The target is a DUF5130 domain-containing protein.

Its sequence: MTVGEVTPLEQPVDGPFTTRQLLRLDEALRIADQVTGLNFSIYLGPLEEPLRESAERLHARTRDPQRSVLVAISPNQRKLEIVTGADARKRISNRDAKLAGLSMAAAFAGGDLAGGLMIGIDQLATHAGRS

The starting binder: SLREVAREIFREVRREHPEYAERIRRARSKEEVRAVLRELARREPSYRFHFPPIIIKIGGTKYLPIIARRNGRVGVLLVPESRAIEVFAELVSQ

Every structure and every effect on binding described here is a computed prediction, not a measurement.

## Candidate 1: R7→S

We begin with R7→S, and in simulations of the complex this variant binds about as favorably as the starting design. In the binder's first helix, R7 rests against the target's V6, while the shorter serine makes no lasting contact. That touch seems to be worth little. The starting design remains our running best.

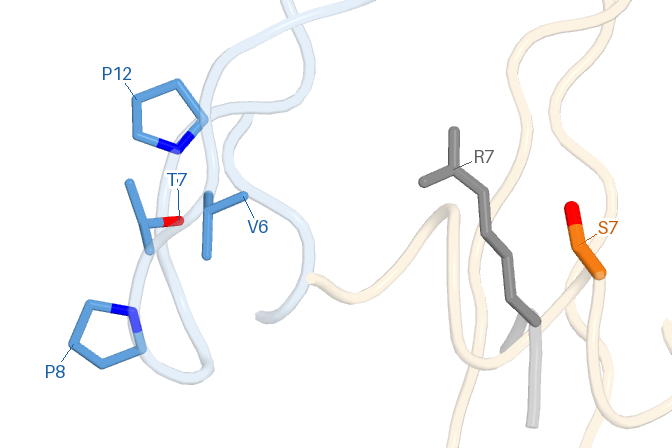
R7→S, with the old side chain in gray, the new one in orange, and target residues V6, T7, P8 and P12 in blue. These views use one predicted model apiece and draw its polar contacts as dashes; the text goes by what most predictions agree on, which may be fewer bonds.

## Candidate 2: I55→Y

Next we assess I55→Y, whose predicted binding is far weaker than that of the running best. On the binder's second strand, I55 forms backbone hydrogen bonds with target I42 and L44 and leans against Y43. Tyrosine keeps all of this, but contacts shift elsewhere: binder I67, for example, trades target D26 for L22. Perhaps the bulky ring changes how the binder sits, though the local contacts do not explain so large a loss.

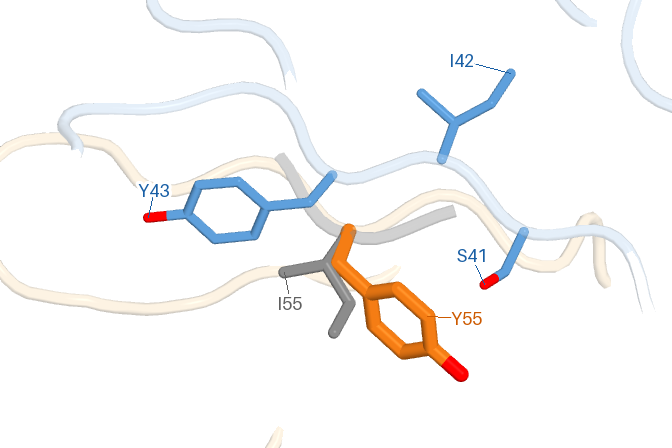
I55→Y beside target residues S41, I42 and Y43.

## Candidate 3: P52→H

With P52→H introduced, the binder's predicted affinity falls sharply. P52 lies in the loop leading into the second strand, against the target's D26. With histidine there, the binder can no longer be placed reliably. Proline restricts the backbone, so it may hold this loop in the shape that strand pairing requires.

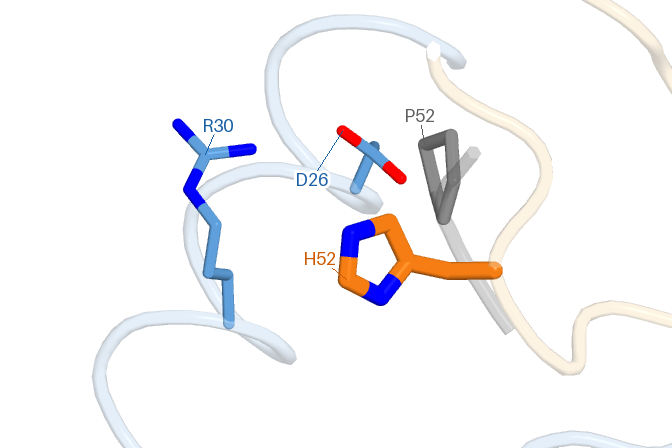
P52→H with target residues D26 and R30.

## Candidate 4: I67→K

After I67→K, the modelled interface is much less stable. I67 reaches from the binder's third strand to L23 and D26 on a target helix, and the lysine variant has no dependable bound arrangement. You might expect lysine to pair with the aspartate, but burying its charge beside a leucine probably costs too much.

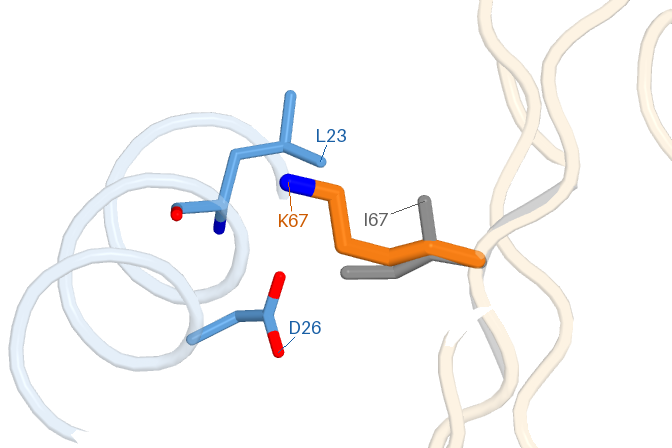
I67→K laid onto the earlier design's pose, near target L23 and D26.

## Candidate 5: I54→E

In simulations, the I54→E variant binds far less favorably than the running best. On the binder's second strand, I54 nestles against target L29 and I42. With glutamate, the prediction cannot settle on a complex. The likely reason is that a carboxylate would shed water here and find only hydrocarbon in return.

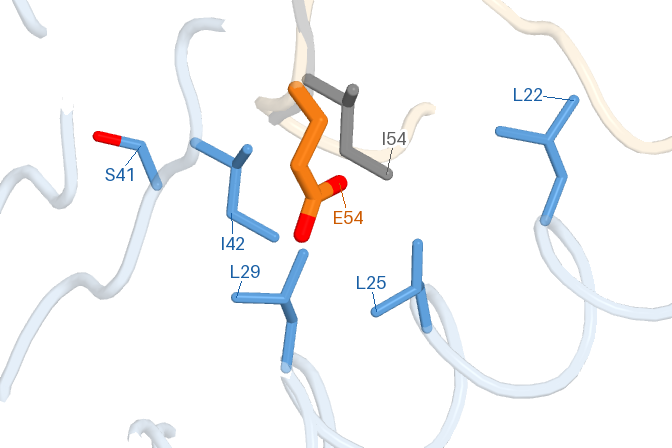
I54→E laid onto the earlier design's pose, among target L22, L25, L29, S41 and I42.

## Candidate 6: K57→L

Now consider K57→L, whose computed binding is weaker than that of the running best. Farther along the binder's second strand, K57 lies against target Y43 and P46 and makes a backbone hydrogen bond with L44. Leucine preserves these contacts, while others rearrange along the target helix. The flexible, unbranched lysine may simply fit better, although the contacts leave the cause open.

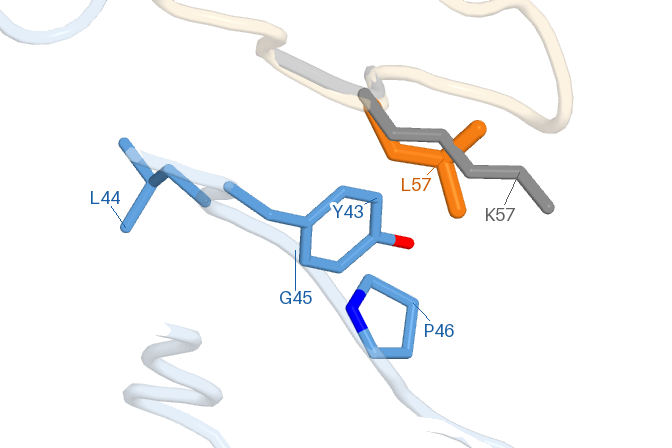
K57→L alongside target Y43, L44, G45 and P46.

## Candidate 7: R3→E

Introduce R3→E, and the predicted affinity drops steeply. R3, in the binder's first helix, only grazes target Q11 and P12, yet the glutamate variant has no trustworthy placement. Such light contacts cannot account for that. One possibility is that the reversed charge is repelled by the target's nearby E10.

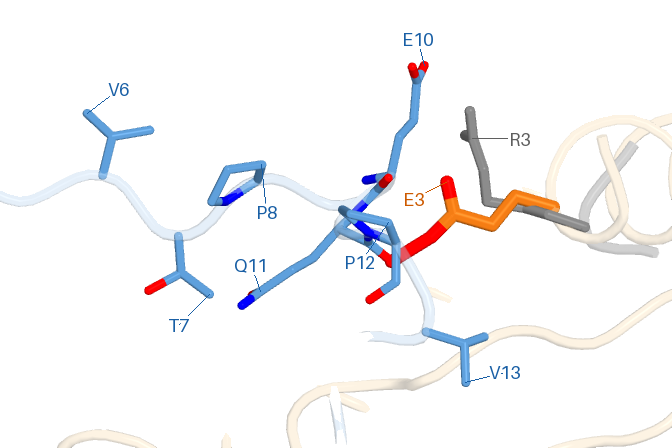
R3→E near a target stretch that includes E10, Q11 and P12.

## Candidate 8: P80→Y

The interface after P80→Y is predicted to be more stable. On the binder's fourth strand, proline only brushes target E10. Tyrosine lies against target P8 and L9, hydrogen bonds to the backbone of P8, and pairs its own backbone with L9. It brings a broad ring, a hydroxyl and a backbone NH, all missing from proline, which plausibly explains the gain.

Elsewhere, binder R3 gains a salt bridge to target E10, and some contacts with the target helix are exchanged. We carry P80→Y forward as the running best.

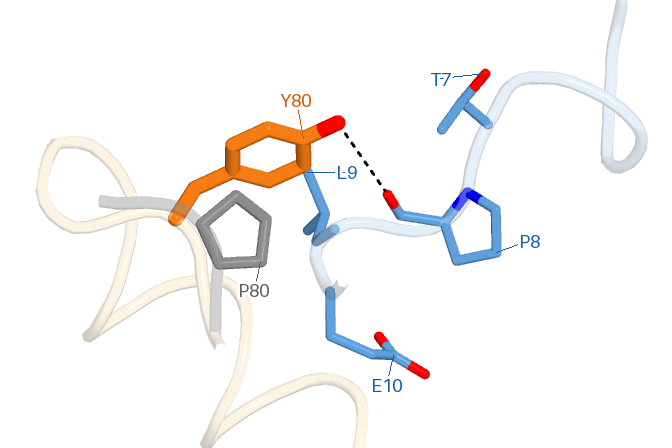
P80→Y with target residues T7, P8, L9 and E10.

## Candidate 9: I67→V

In the simulated complex, the I67→V variant binds much less favorably than the running best. Binder I67 now touches target L22 and L23, and with valine no convincing complex emerges. Valine is also hydrophobic and branched, and just one carbon smaller, which suggests that this site depends on reach as well as on nonpolar character.

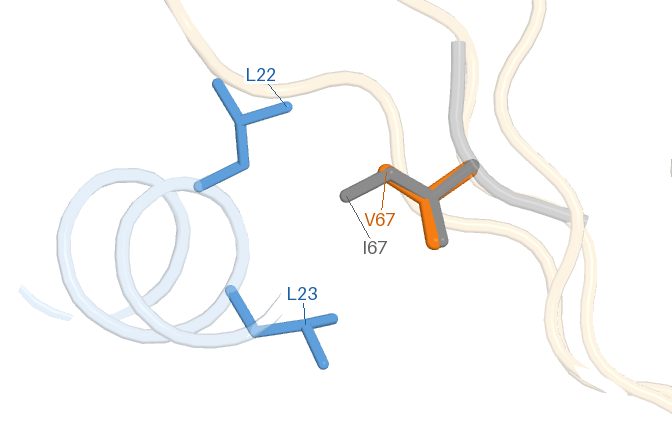
I67→V laid onto the earlier design's pose, facing target L22 and L23.

## Candidate 10: L2→P

We turn to L2→P, whose predicted binding is stronger than that of the running best. At the start of the binder's first helix, leucine and proline alike only skim target T19. Elsewhere, binder V76 picks up target L22, while binder R3 and H50 lose their packing against target E10 and L23, respectively.

Proline is often comfortable in a helix's first turn and may subtly adjust the fit, but the contacts offer no clear explanation. L2→P joins P80→Y in the running best.

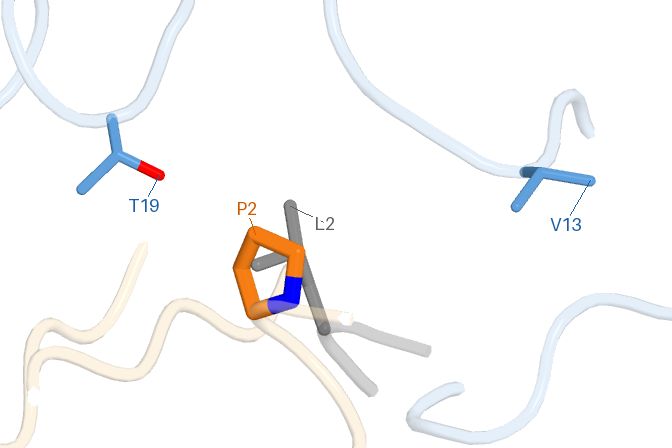
L2→P with target residues V13 and T19.

## Candidate 11: S82→E

With S82→E in place, the computed affinity holds about steady. This position lies in a binder loop, where neither serine nor glutamate keeps in touch with the target. The added charge presumably faces water, and we do not carry it forward.

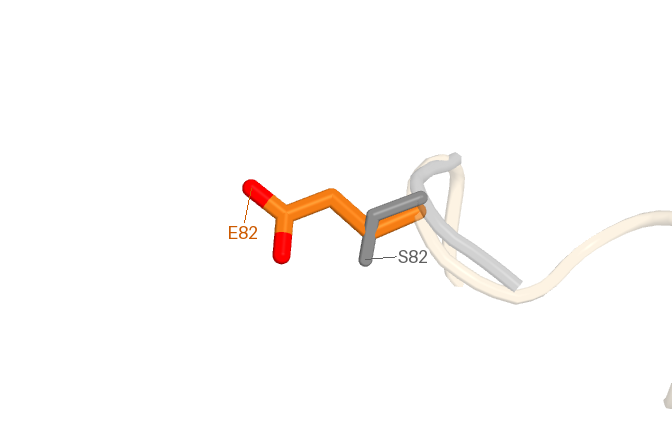
S82→E, with no target residue close enough to be drawn.

## Candidate 12: L78→E

After L78→E, the interface is expected to be less stable. On the binder's fourth strand, L78 makes only glancing contact with target D14 and G15. The glutamate variant adds a backbone hydrogen bond with target Q11 and another bond to the backbone of G15. Packing shifts too, with binder V74 and V76 losing target T19 and L22, respectively. The new bonds may not repay that rearrangement, or the cost of a negative charge near target D14.

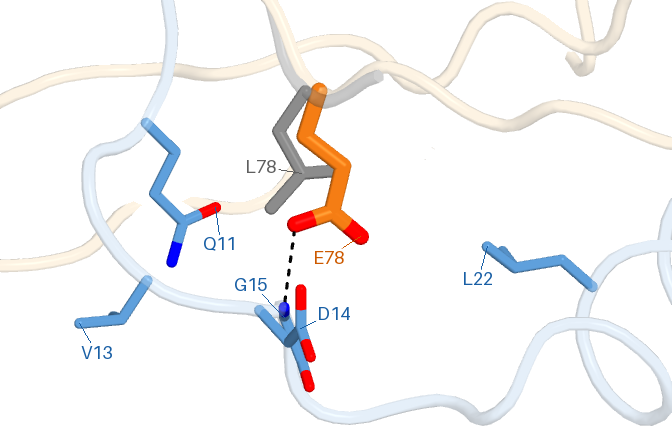
L78→E among target Q11, V13, D14, G15 and L22.

## Candidate 13: R69→E

Simulations have the R69→E variant binding about as favorably as the running best, which stays unchanged. On the binder's third strand, R69 lies against target L23, which the shorter glutamate scarcely reaches. Since even a charge reversal is tolerated, this contact appears to be peripheral.

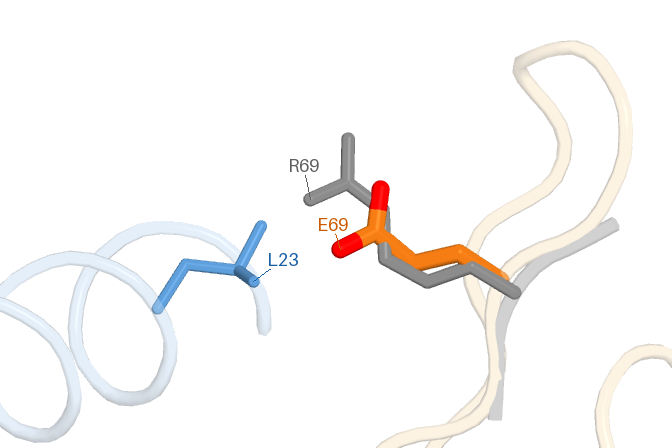
R69→E beside target L23.

## Candidate 14: Y63→S

For Y63→S, predicted binding is on par with that of the running best. Y63, also on the binder's third strand, both hydrogen bonds to target Q11 and rests against it. Serine keeps a hydrogen bond but loses the packing. Meanwhile binder I58 comes against that glutamine, and binder Y80 regains a backbone bond to target L9 that is not steady in the running best. These gains may offset the missing ring. We keep tyrosine.

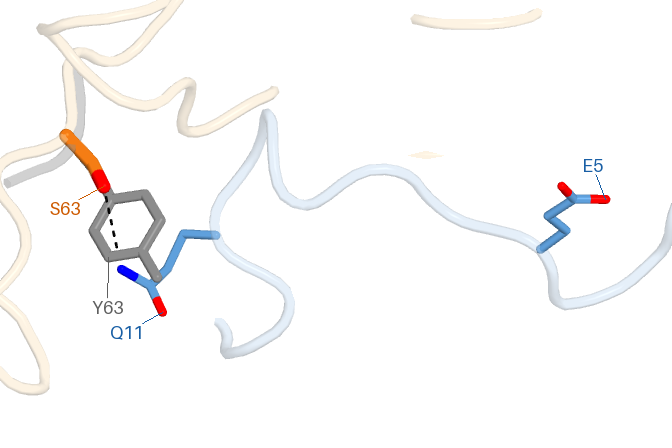
Y63→S with target residues E5 and Q11.

## Candidate 15: R7→K

When we introduce R7→K, the modelled affinity hardly moves. In the running best, R7 of the first helix has no persistent target contact, whereas lysine forms a salt bridge with target E10. Exposed ion pairs compete with water and often add little, which may be the case here. Arginine stays.

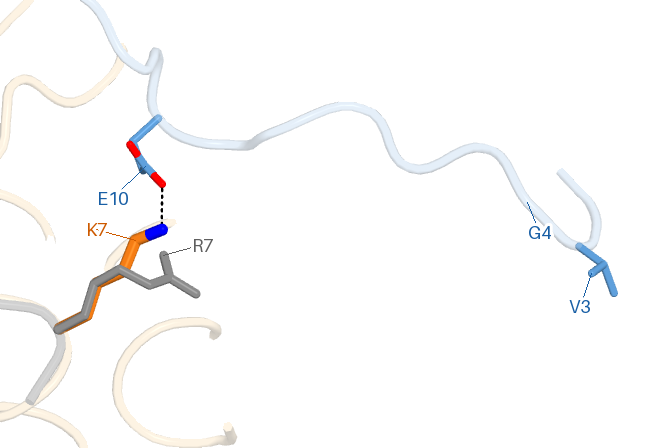
R7→K near target V3, G4 and E10.

## Candidate 16: I67→Y

The predicted interface after I67→Y is far less stable. Where the binder's isoleucine fits against target L22 and L23, tyrosine leaves the whole placement uncertain. Its large, rigid ring may crowd the helix. Together with valine and lysine, this points to a site that selects for both size and chemistry.

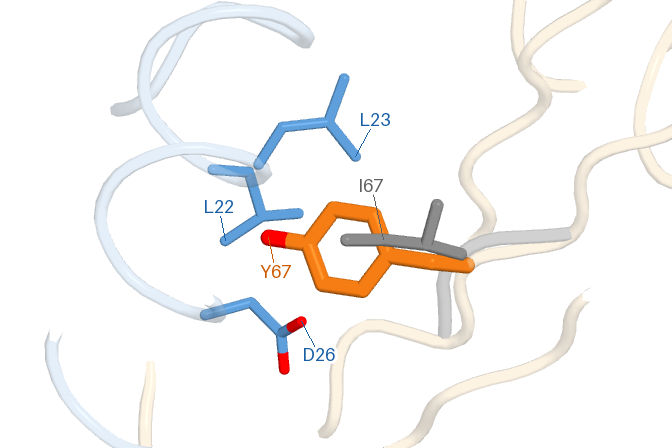
I67→Y laid onto the earlier design's pose, by target L22, L23 and D26.

## Candidate 17: I67→E

In simulations, the I67→E variant binds far less favorably than the running best. Again the contact with target L22 and L23 gives way to a poorly defined complex. Glutamate probably suffers twice, as a charged group against leucines and as a like charge near target D26.

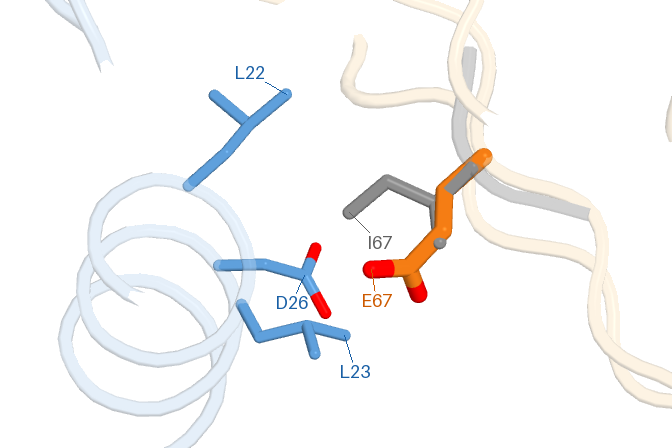
I67→E laid onto the earlier design's pose, with target L22, L23 and D26.

## Candidate 18: R3→F

Here we assess R3→F, and its computed binding is weaker than that of the running best. At this stage R3, in the binder's first helix, holds no lasting target contact. Phenylalanine just brushes target L9, and binder Y63 stops packing against target Q11. As with glutamate at this position, losing a positive charge near an acidic stretch of the target may matter, though the contacts do not establish it.

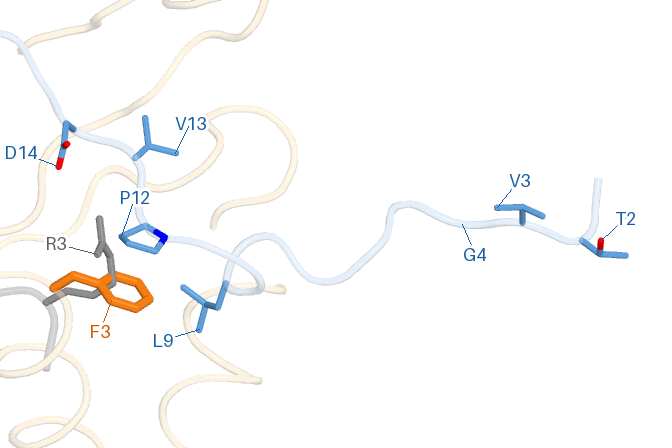
R3→F with target residues including L9, P12, V13 and D14.

## What the predictions favor

The best design overall carries L2→P + P80→Y. It has a confidently modelled interface and is predicted to bind far better than the start.

Its sequence: SPREVAREIFREVRREHPEYAERIRRARSKEEVRAVLRELARREPSYRFHFPPIIIKIGGTKYLPIIARRNGRVGVLLVYESRAIEVFAELVSQ

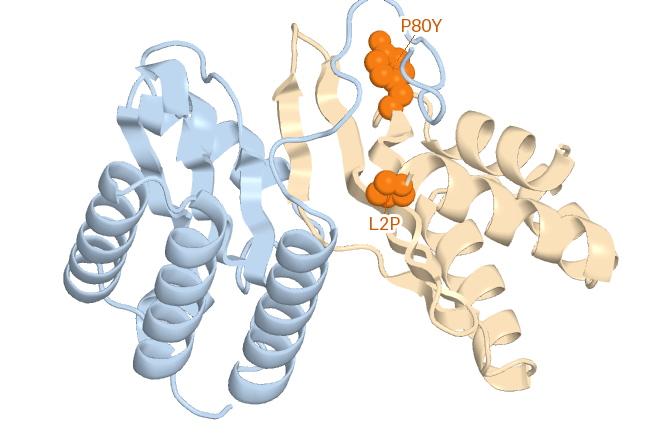
The final complex, with the target in pale blue, the binder in pale orange, and side chains that differ from the start as orange spheres.

So what does this target want? First, the predictions favor a binder strand that pairs with the target's own. Binder P53, I55 and K57 make backbone hydrogen bonds along target I42 and L44, while I54 fits among target L25, L29 and I42, and I56 covers target P16 and F17. Side chains count even when the pairing survives, with isoleucine preferred to tyrosine at binder position 55 and lysine to leucine at 57.

Second, they favor a closely fitted, largely nonpolar face against the target helix. Binder P65, I67, V74 and V76 cover target T19, L22 and L23, while binder H50 and P52 meet target D26. Isoleucine at 67 is strongly preferred to every replacement tried.

At the binder's edges, they favor proline at 2, arginine at 3, leucine at 78 and tyrosine at 80, although none of these keeps a steady contact in the final model. Positions 7, 63, 69 and 82 accept the substitutions tried without clear benefit. What the predictions advise against is a charge at 54 or 67, a smaller or bulkier side chain at 67, giving up the proline at 52, and glutamate at 3 or 78, near the target's own acidic residues.